# Shaping a minibinder for a MaoC-like domain

A loop methionine stands out at this site on the target, a MaoC-like domain-containing protein from Actinomycetes. Two helices of an 87-residue minibinder flank its side chain. Every structure here is computed, and each effect on binding is judged from a model's assessment of the interface, not measured.

Target sequence: MGEDNRLRAEDLPVGELIELGSQTVTRAEIIEFATQWDPQPFHIDADFARGTMFGDVIGSGLHTLAIFQRLAALNLYRQWAVVAGRAVRNVQLTAPLRPDTTVRATVRVDSVTPHSPGRSLVCKTGRVWHEDTVLMTVEFESYVLSRS

Starting binder: GMTNEELLKEFEELAERNMGLFFPGLSEESVEELKSLLNEYLKSNPDDEEMSDYVKEALKEIDETDDPQKKFFILAFVVGKLQKHLE

Co-folded model of the target and the binder:
């Protein structure tokens, strides 16, 4: 069909910060996601959330992670010879995902190590940002095809 | 001494550091920081009877539970009340 020109593990830019793009998240999307997947009061119940320091509903941490994965899938993993995910580790939430904000994502490849014939383990650190504020930091492990 | 605006900022930052992926919750270190900030508010605002009564109740509630998530929401509602009080 087409030529497979996806990057192999040896081609990945270790240590470089990669921009993954942006996404705007609406109040309605926050409530819809959380109603289905994380129906805690401060994500879905505006009257409850108004009493808190947040002043309104905030997005689920799972939603922030899903946004990161969406941007990575669209703007990173289409270019890599990814075999499978292995782990999501050390998720840190450090600021709320607020209604009607535009977030951007970045990733850095921390290491590439041989795992088995033709396959390497790739460890990466991802971040989700609003302006200069980090909302989430996460470590990912993926298997990527290697030439040897 | 810290101003009320500085205390509010400290409360907000404490809450933001204690949001978990699945559940918010105050670590033991964060509970001690919360108690310190609440006591600093009382010291700096001796004549504010309504908010001082609210803070004293929050200090009592913190000690009445071992649940890190309940402690987090005590913090979140204290900050919400303080934000409205300072408007």
């Amino acid at each position: 069909m087409g030529e497979d020109n996806r990057l192999r593990a040896e081609d990945l830019p270790v240590g470089e910060l990669i921009e993954l793009g942006s996404q705007t998240v609406t109040r309605a999307e926050i409530i819809e996601f959380a109603t289905q997947w994380d129906p805690q009061p401060f994500h879905i119940d505006a009257d409850f959330a108004r009493g808190t320091m947040f002043g309104d509903v905030i997005g689920s941490g799972l939603h922030t992670l899903a946004i990161f994965q969406r941007l990575a899938a669209l703007n990173l993993y289409r270019q890599w010879a990814v075999v499978a995910g292995r782990a999501v580790r050390n998720v840190q939430l450090t600021a709320p995902l607020r209604p009607d904000t535009t977030v951007r994502a970045t990733v850095r490849v921390d290491s590439v190590t041989p795992h088995s014939p033709g396959r390497s383990l790739v460890c990466k650190t991802g971040r989700v940002w609003h302006e200069d504020t980090v909302l989430m930091t996460v470590e990912f492990e993926s298997y990527v095809l290697s030439r040897s | 001494g810290m101003t009320n605006e500085e205390l509010l900022k400290e409360f907000e930052e404490l809450a933001e550091r204690n949001m978990g992926l699945f559940f918010p919750g105050l670590s033991e270190e964060s509970v001690e920081e919360l108690k310190s900030l609440l006591n600093e508010y009382l010291k700096s605002n001796p004549d504010d009877e309504e908010m001082s009564d609210y803070v004293k109740e929050a200090l009592k509630e913190i000690d009445e539970t071992d649940d890190p998530q309940k402690k987090f929401f005590i913090l979140a509602f204290v900050v919400g009340k303080l934000q409205k009080h300072l408007e």

That methionine is the target's Met53, met by binder helices 1 and 4. Helix 4 also covers target Phe42, Phe48 and Phe54, while the loop after helix 1 reaches target Gln40 and Leu62. Each variant makes replacements in the template, the best binder so far.

## The binder loop and its neighbouring helices

Problem: What does G20F+A76G, in the loop and helix 4, do?

Solution: It is predicted to weaken binding greatly. Binder Gly20 grazes target Leu93, while Ala76 rests on target Thr52 and shares a backbone hydrogen bond with Met53. The variant cannot be placed reliably. A crowded loop or a glycine-loosened helix could be responsible. The template stays.

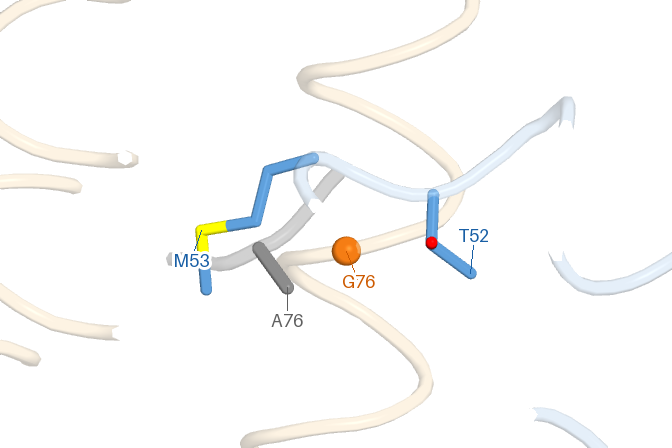
A76G beside target Thr52 and Met53, with the old side chain gray, the new one orange and target residues blue. Each close-up shows one of several predicted models, with close polar atoms joined by dashes; a bond that most other predictions lack is treated as absent in the text.

Problem: How does the loop respond to F22R+F23Y?

Solution: This pair is predicted to diminish binding sharply and is dropped. Binder Phe22 lies against target Leu62 and hydrogen-bonds through its backbone to target Gln40, which binder Phe23 brushes. No dependable arrangement emerges afterwards, perhaps because charged arginine suits a leucine neighbour poorly.

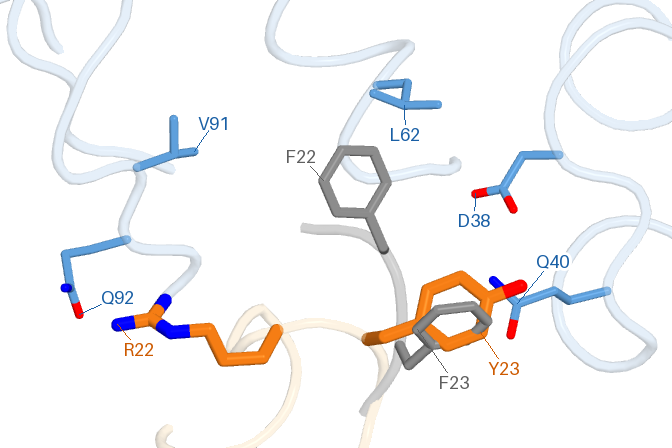
F22R+F23Y laid onto the template's pose, near target Asp38, Gln40, Leu62, Val91 and Gln92.

Problem: What follows from A15L in helix 1?

Solution: Leucine is predicted to weaken binding, so alanine stays. Both touch target Met53, and binder Gln69 even gains a hydrogen bond to target Gln40. The contacts do not explain the loss.

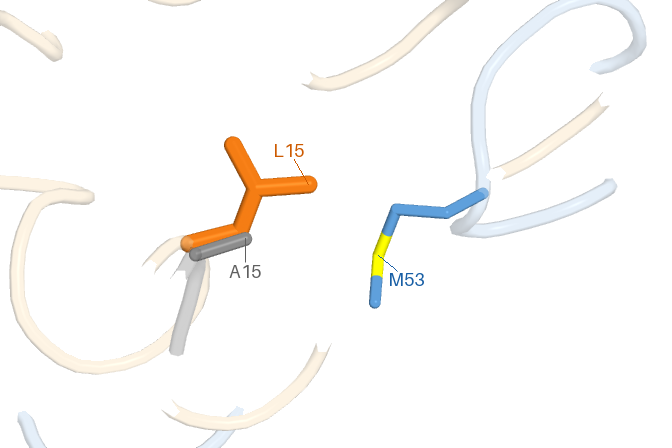
A15L next to target Met53.

Problem: How does F72W+A76I fare in helix 4?

Solution: The pair is predicted to boost binding and enters the template. Trp72 keeps phenylalanine's contact with target Phe54 and adds Phe42. Ile76 retains the backbone hydrogen bond and extends its packing from target Thr52 to Met53 and Phe54. Binder Glu16 also gains target Met53, while binder Met19 loses target Phe54. Fuller hydrophobic coverage probably helps, though neither replacement can be credited alone.

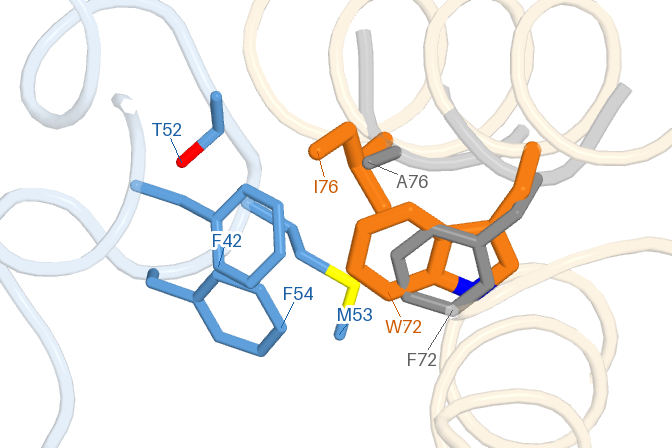
F72W+A76I against target Phe42, Thr52, Met53 and Phe54.

Problem: What happens with E16I in helix 1?

Solution: Isoleucine is predicted to strengthen binding and is carried forward. It keeps glutamate's contacts with target Met53 and Pro96 and adds Thr94. A branched hydrocarbon plausibly suits this largely nonpolar patch better than a carboxylate, which prefers water.

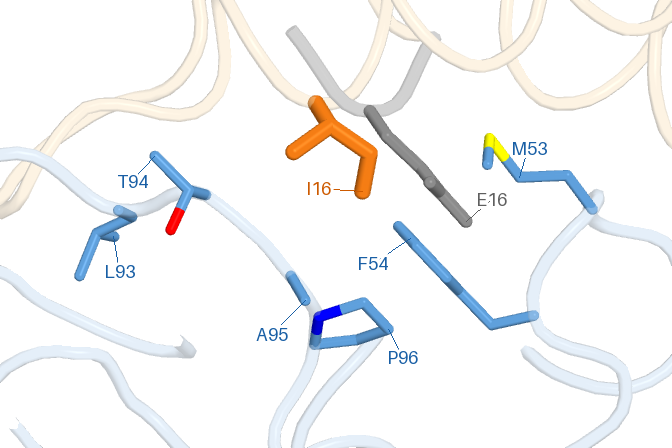
E16I among target Met53, Phe54 and Leu93 through Pro96.

Problem: What is the effect of F22L+F73I, in the loop and helix 4?

Solution: Together they are predicted to boost binding, giving a new template. Leu22 preserves the contact with target Leu62 and the backbone hydrogen bond to Gln40. Ile73 only skims target Phe48, where phenylalanine lay against both Phe42 and Phe48. The gain has no evident source in these contacts.

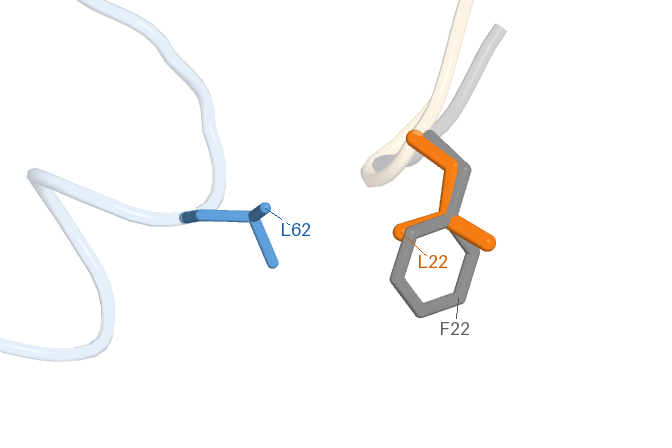
F22L beside target Leu62.

## Around the target's methionine loop

Problem: What comes of E12M+I76A+G80V+K84R, spanning helices 1 and 4?

Solution: The combination is predicted to weaken binding severely and is discarded. In the template, Glu12 touches target Met53, Ile76 spans target residues 52–54, Gly80 skims target residues 51–53, and Lys84 brushes target Arg50. The variant has no trustworthy placement. Alanine may give up packing while valine crowds the target loop, but the effects cannot be separated.

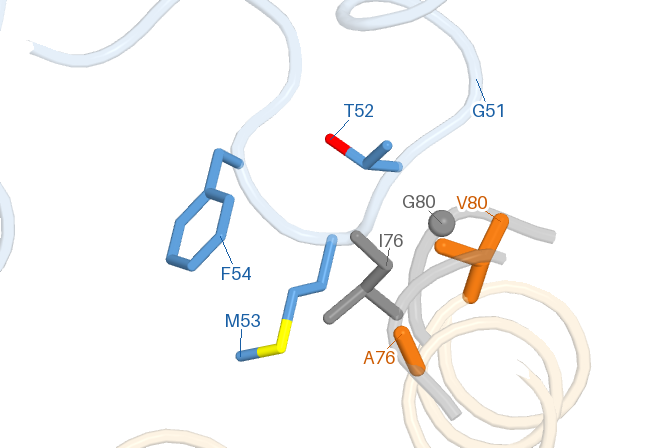
I76A+G80V along target Gly51, Thr52, Met53 and Phe54.

Problem: How does helix 4 take F77H?

Solution: Histidine is predicted to diminish binding, so Phe77 remains. The new ring still meets target Phe48 and Thr52 but loses Gly51. Being smaller and more polar, it probably covers this patch less well.

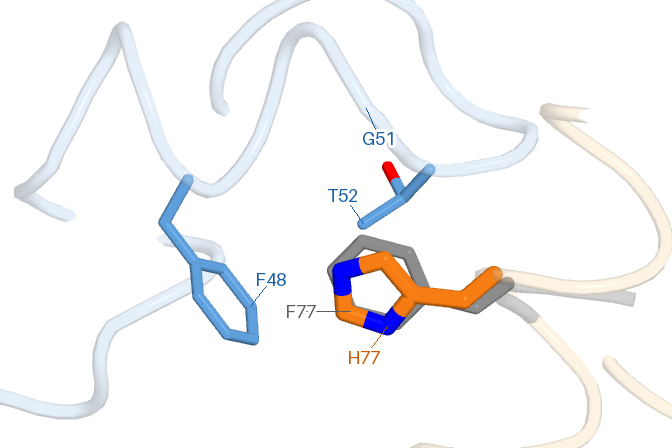
F77H facing target Phe48, Gly51 and Thr52.

Problem: What about I16V+F77N, in helices 1 and 4?

Solution: This variant is predicted to weaken binding and is set aside. Val16 keeps target Thr94 and picks up Ala95, but loses Met53 and Pro96. Asn77 leaves target Phe48 and hardly reaches Gly51 and Thr52. A new salt bridge from binder Glu12 to target Arg98 apparently cannot offset the lost packing.

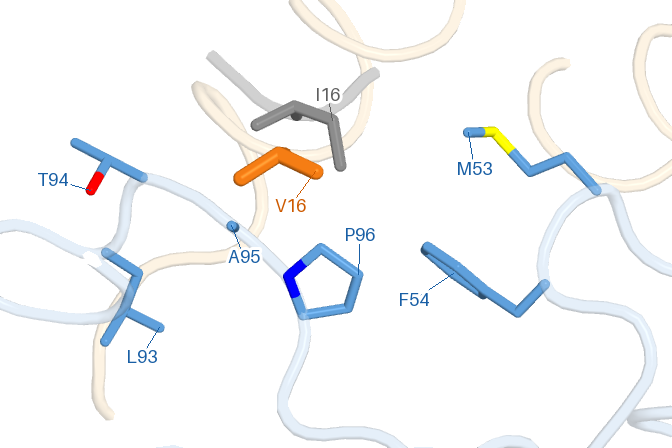
I16V near target Met53, Thr94, Ala95 and Pro96.

## The binder loop and helix 1

Problem: What does F11L+R17G+L21F+F23Q do across helix 1 and the loop?

Solution: The set is predicted to strengthen binding and joins the template. Phe21 keeps leucine's contacts with target Gly61, Leu62 and Val91 and extends to Leu65 and Met136. Gln23 hydrogen-bonds to target Gln40, which phenylalanine merely brushed, and binder Met19 regains target Ala95 and Pro96. Binder positions 11 and 17 make no lasting contact before or after. A better-filled hydrophobic pocket and the polar partnership are likely contributors, though neither is tested alone.

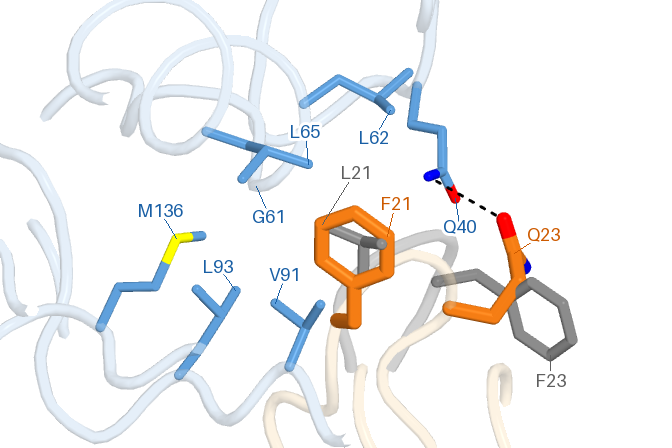
L21F+F23Q with target Gln40, Leu62, Leu65, Val91 and Met136.

Problem: How does E12D+P24D, in helix 1 and the loop, compare?

Solution: The aspartates are predicted to diminish binding and are not kept. Asp12 still touches target Met53, but Asp24 loses proline's contact with target Phe42. Binder Leu22 and Gln23 lose their hydrogen bonds to target Gln40, and binder Gln83 leaves target Met53. The loop may have shifted to accommodate the new charge.

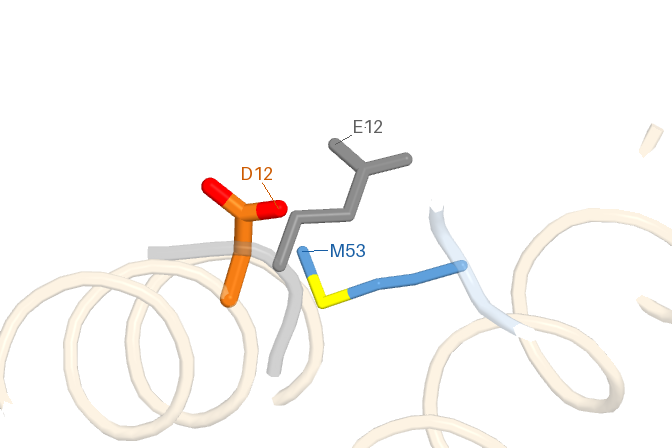
E12D beside target Met53.

## Helix 4 and the interface rim

Problem: What results from V79I+K84E in helix 4?

Solution: Predicted binding is essentially unchanged, and the template stays. Ile79 meets target Met53 as valine does. Glu84 gives up lysine's faint contacts with target Arg50 and Gly51, which seem to matter little.

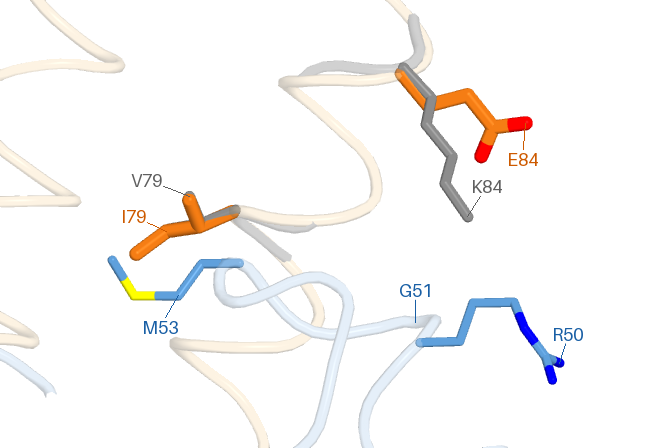
V79I+K84E near target Arg50, Gly51 and Met53.

Problem: Where does P24S+I76L, in the loop and helix 4, lead?

Solution: Binding is predicted to hold steady, so neither is adopted. Leu76 reproduces isoleucine's packing on target Thr52, Met53 and Phe54 and its backbone hydrogen bond. Ser24 loses target Phe42, suggesting that proline's contact is dispensable.

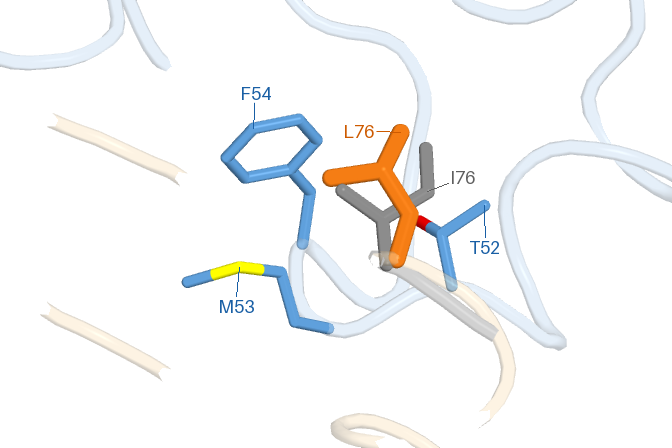
I76L against target Thr52, Met53 and Phe54.

Problem: How does Q23S+Q83I fare, again in the loop and helix 4?

Solution: Little change in binding is predicted, and the template is retained. Ile83 touches target Met53 as glutamine does. Ser23 loses the hydrogen bond to target Gln40, so either that bond contributes little or isoleucine compensates.

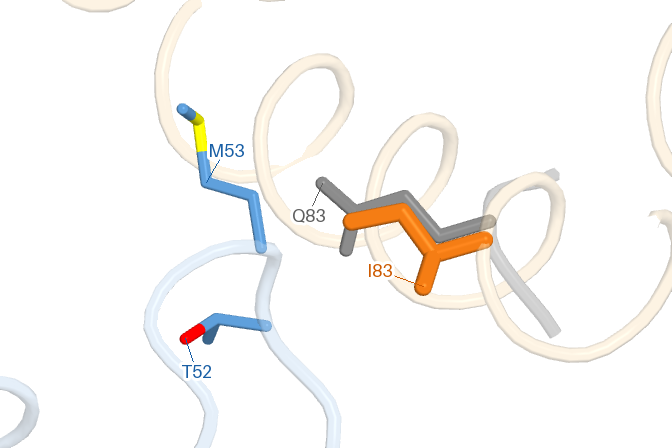
Q83I beside target Thr52 and Met53.

Problem: What happens with I73F+I76H in helix 4?

Solution: The pair is predicted to weaken binding greatly and is rejected. Phe73 lies against target Pro41, Phe42 and Phe48, where isoleucine only grazes the latter two. His76 keeps its predecessor's contacts and adds a hydrogen bond to the target's Met53 backbone. However, binder Ala15 loses Met53, and binder Met19 loses target Ala95 and Pro96. Since earlier templates tolerate Phe73, burial of polar histidine is the likelier cause, though unproven.

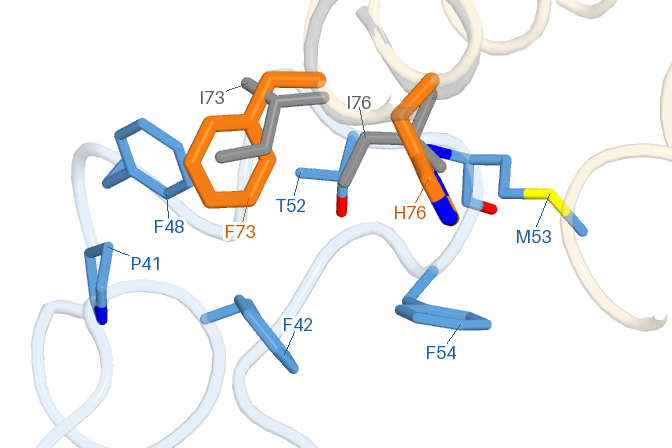
I73F+I76H among target Pro41, Phe42, Phe48 and Thr52 through Phe54.

Problem: What is the effect of Q69H+Q83N in helix 4?

Solution: Predicted binding stays about level, and both glutamines remain. His69 keeps target Phe42 but loses the hydrogen bond to Gln40, while the shorter Asn83 scarcely reaches target Met53. These contacts appear secondary.

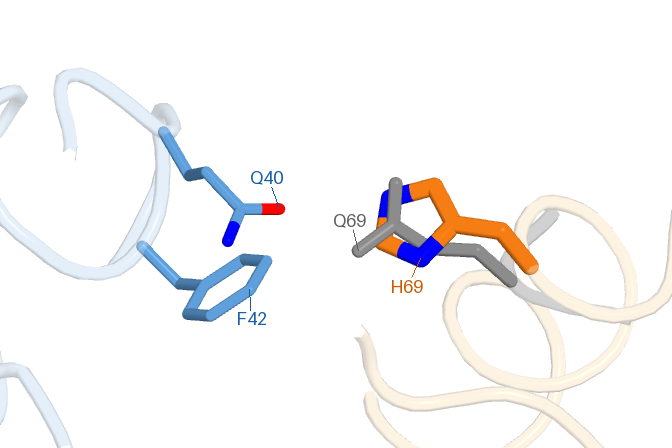
Q69H near target Gln40 and Phe42.

## The whole interface

The best design carries F11L+E16I+R17G+L21F+F22L+F23Q+F72W+F73I+A76I. Together these replacements are predicted to strengthen binding greatly over the start, with a confidently modelled interface.

Final binder: GMTNEELLKELEELAIGNMGFLQPGLSEESVEELKSLLNEYLKSNPDDEEMSDYVKEALKEIDETDDPQKKWIILIFVVGKLQKHLE

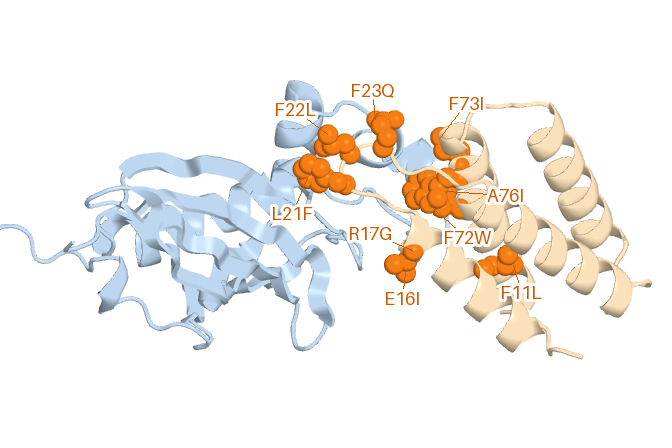
The final complex, with the target pale blue, the binder pale orange and side chains that differ from the start as orange spheres.

The predictions favor a hydrophobic grip on the target's Met53 loop: isoleucine at binder position 16, tryptophan at 72, phenylalanine at 77, and isoleucine or leucine at 76, whose backbone hydrogen-bonds to Met53. In the binder loop, they favor Phe21 reaching target Leu65 and Met136, with Leu22 against target Leu62. Several of these preferences rest on combined replacements. Binder positions 23, 69, 79, 83 and 84 look more permissive.

The predictions argue against leucine at binder position 15 and smaller polar residues at 77. Less cleanly, they also disfavor tiny or polar residues at 76, bulk at Gly20 or Gly80, and charge at 22 or 24. Overall, they reward well-fitted nonpolar surface more consistently than extra hydrogen bonds or salt bridges.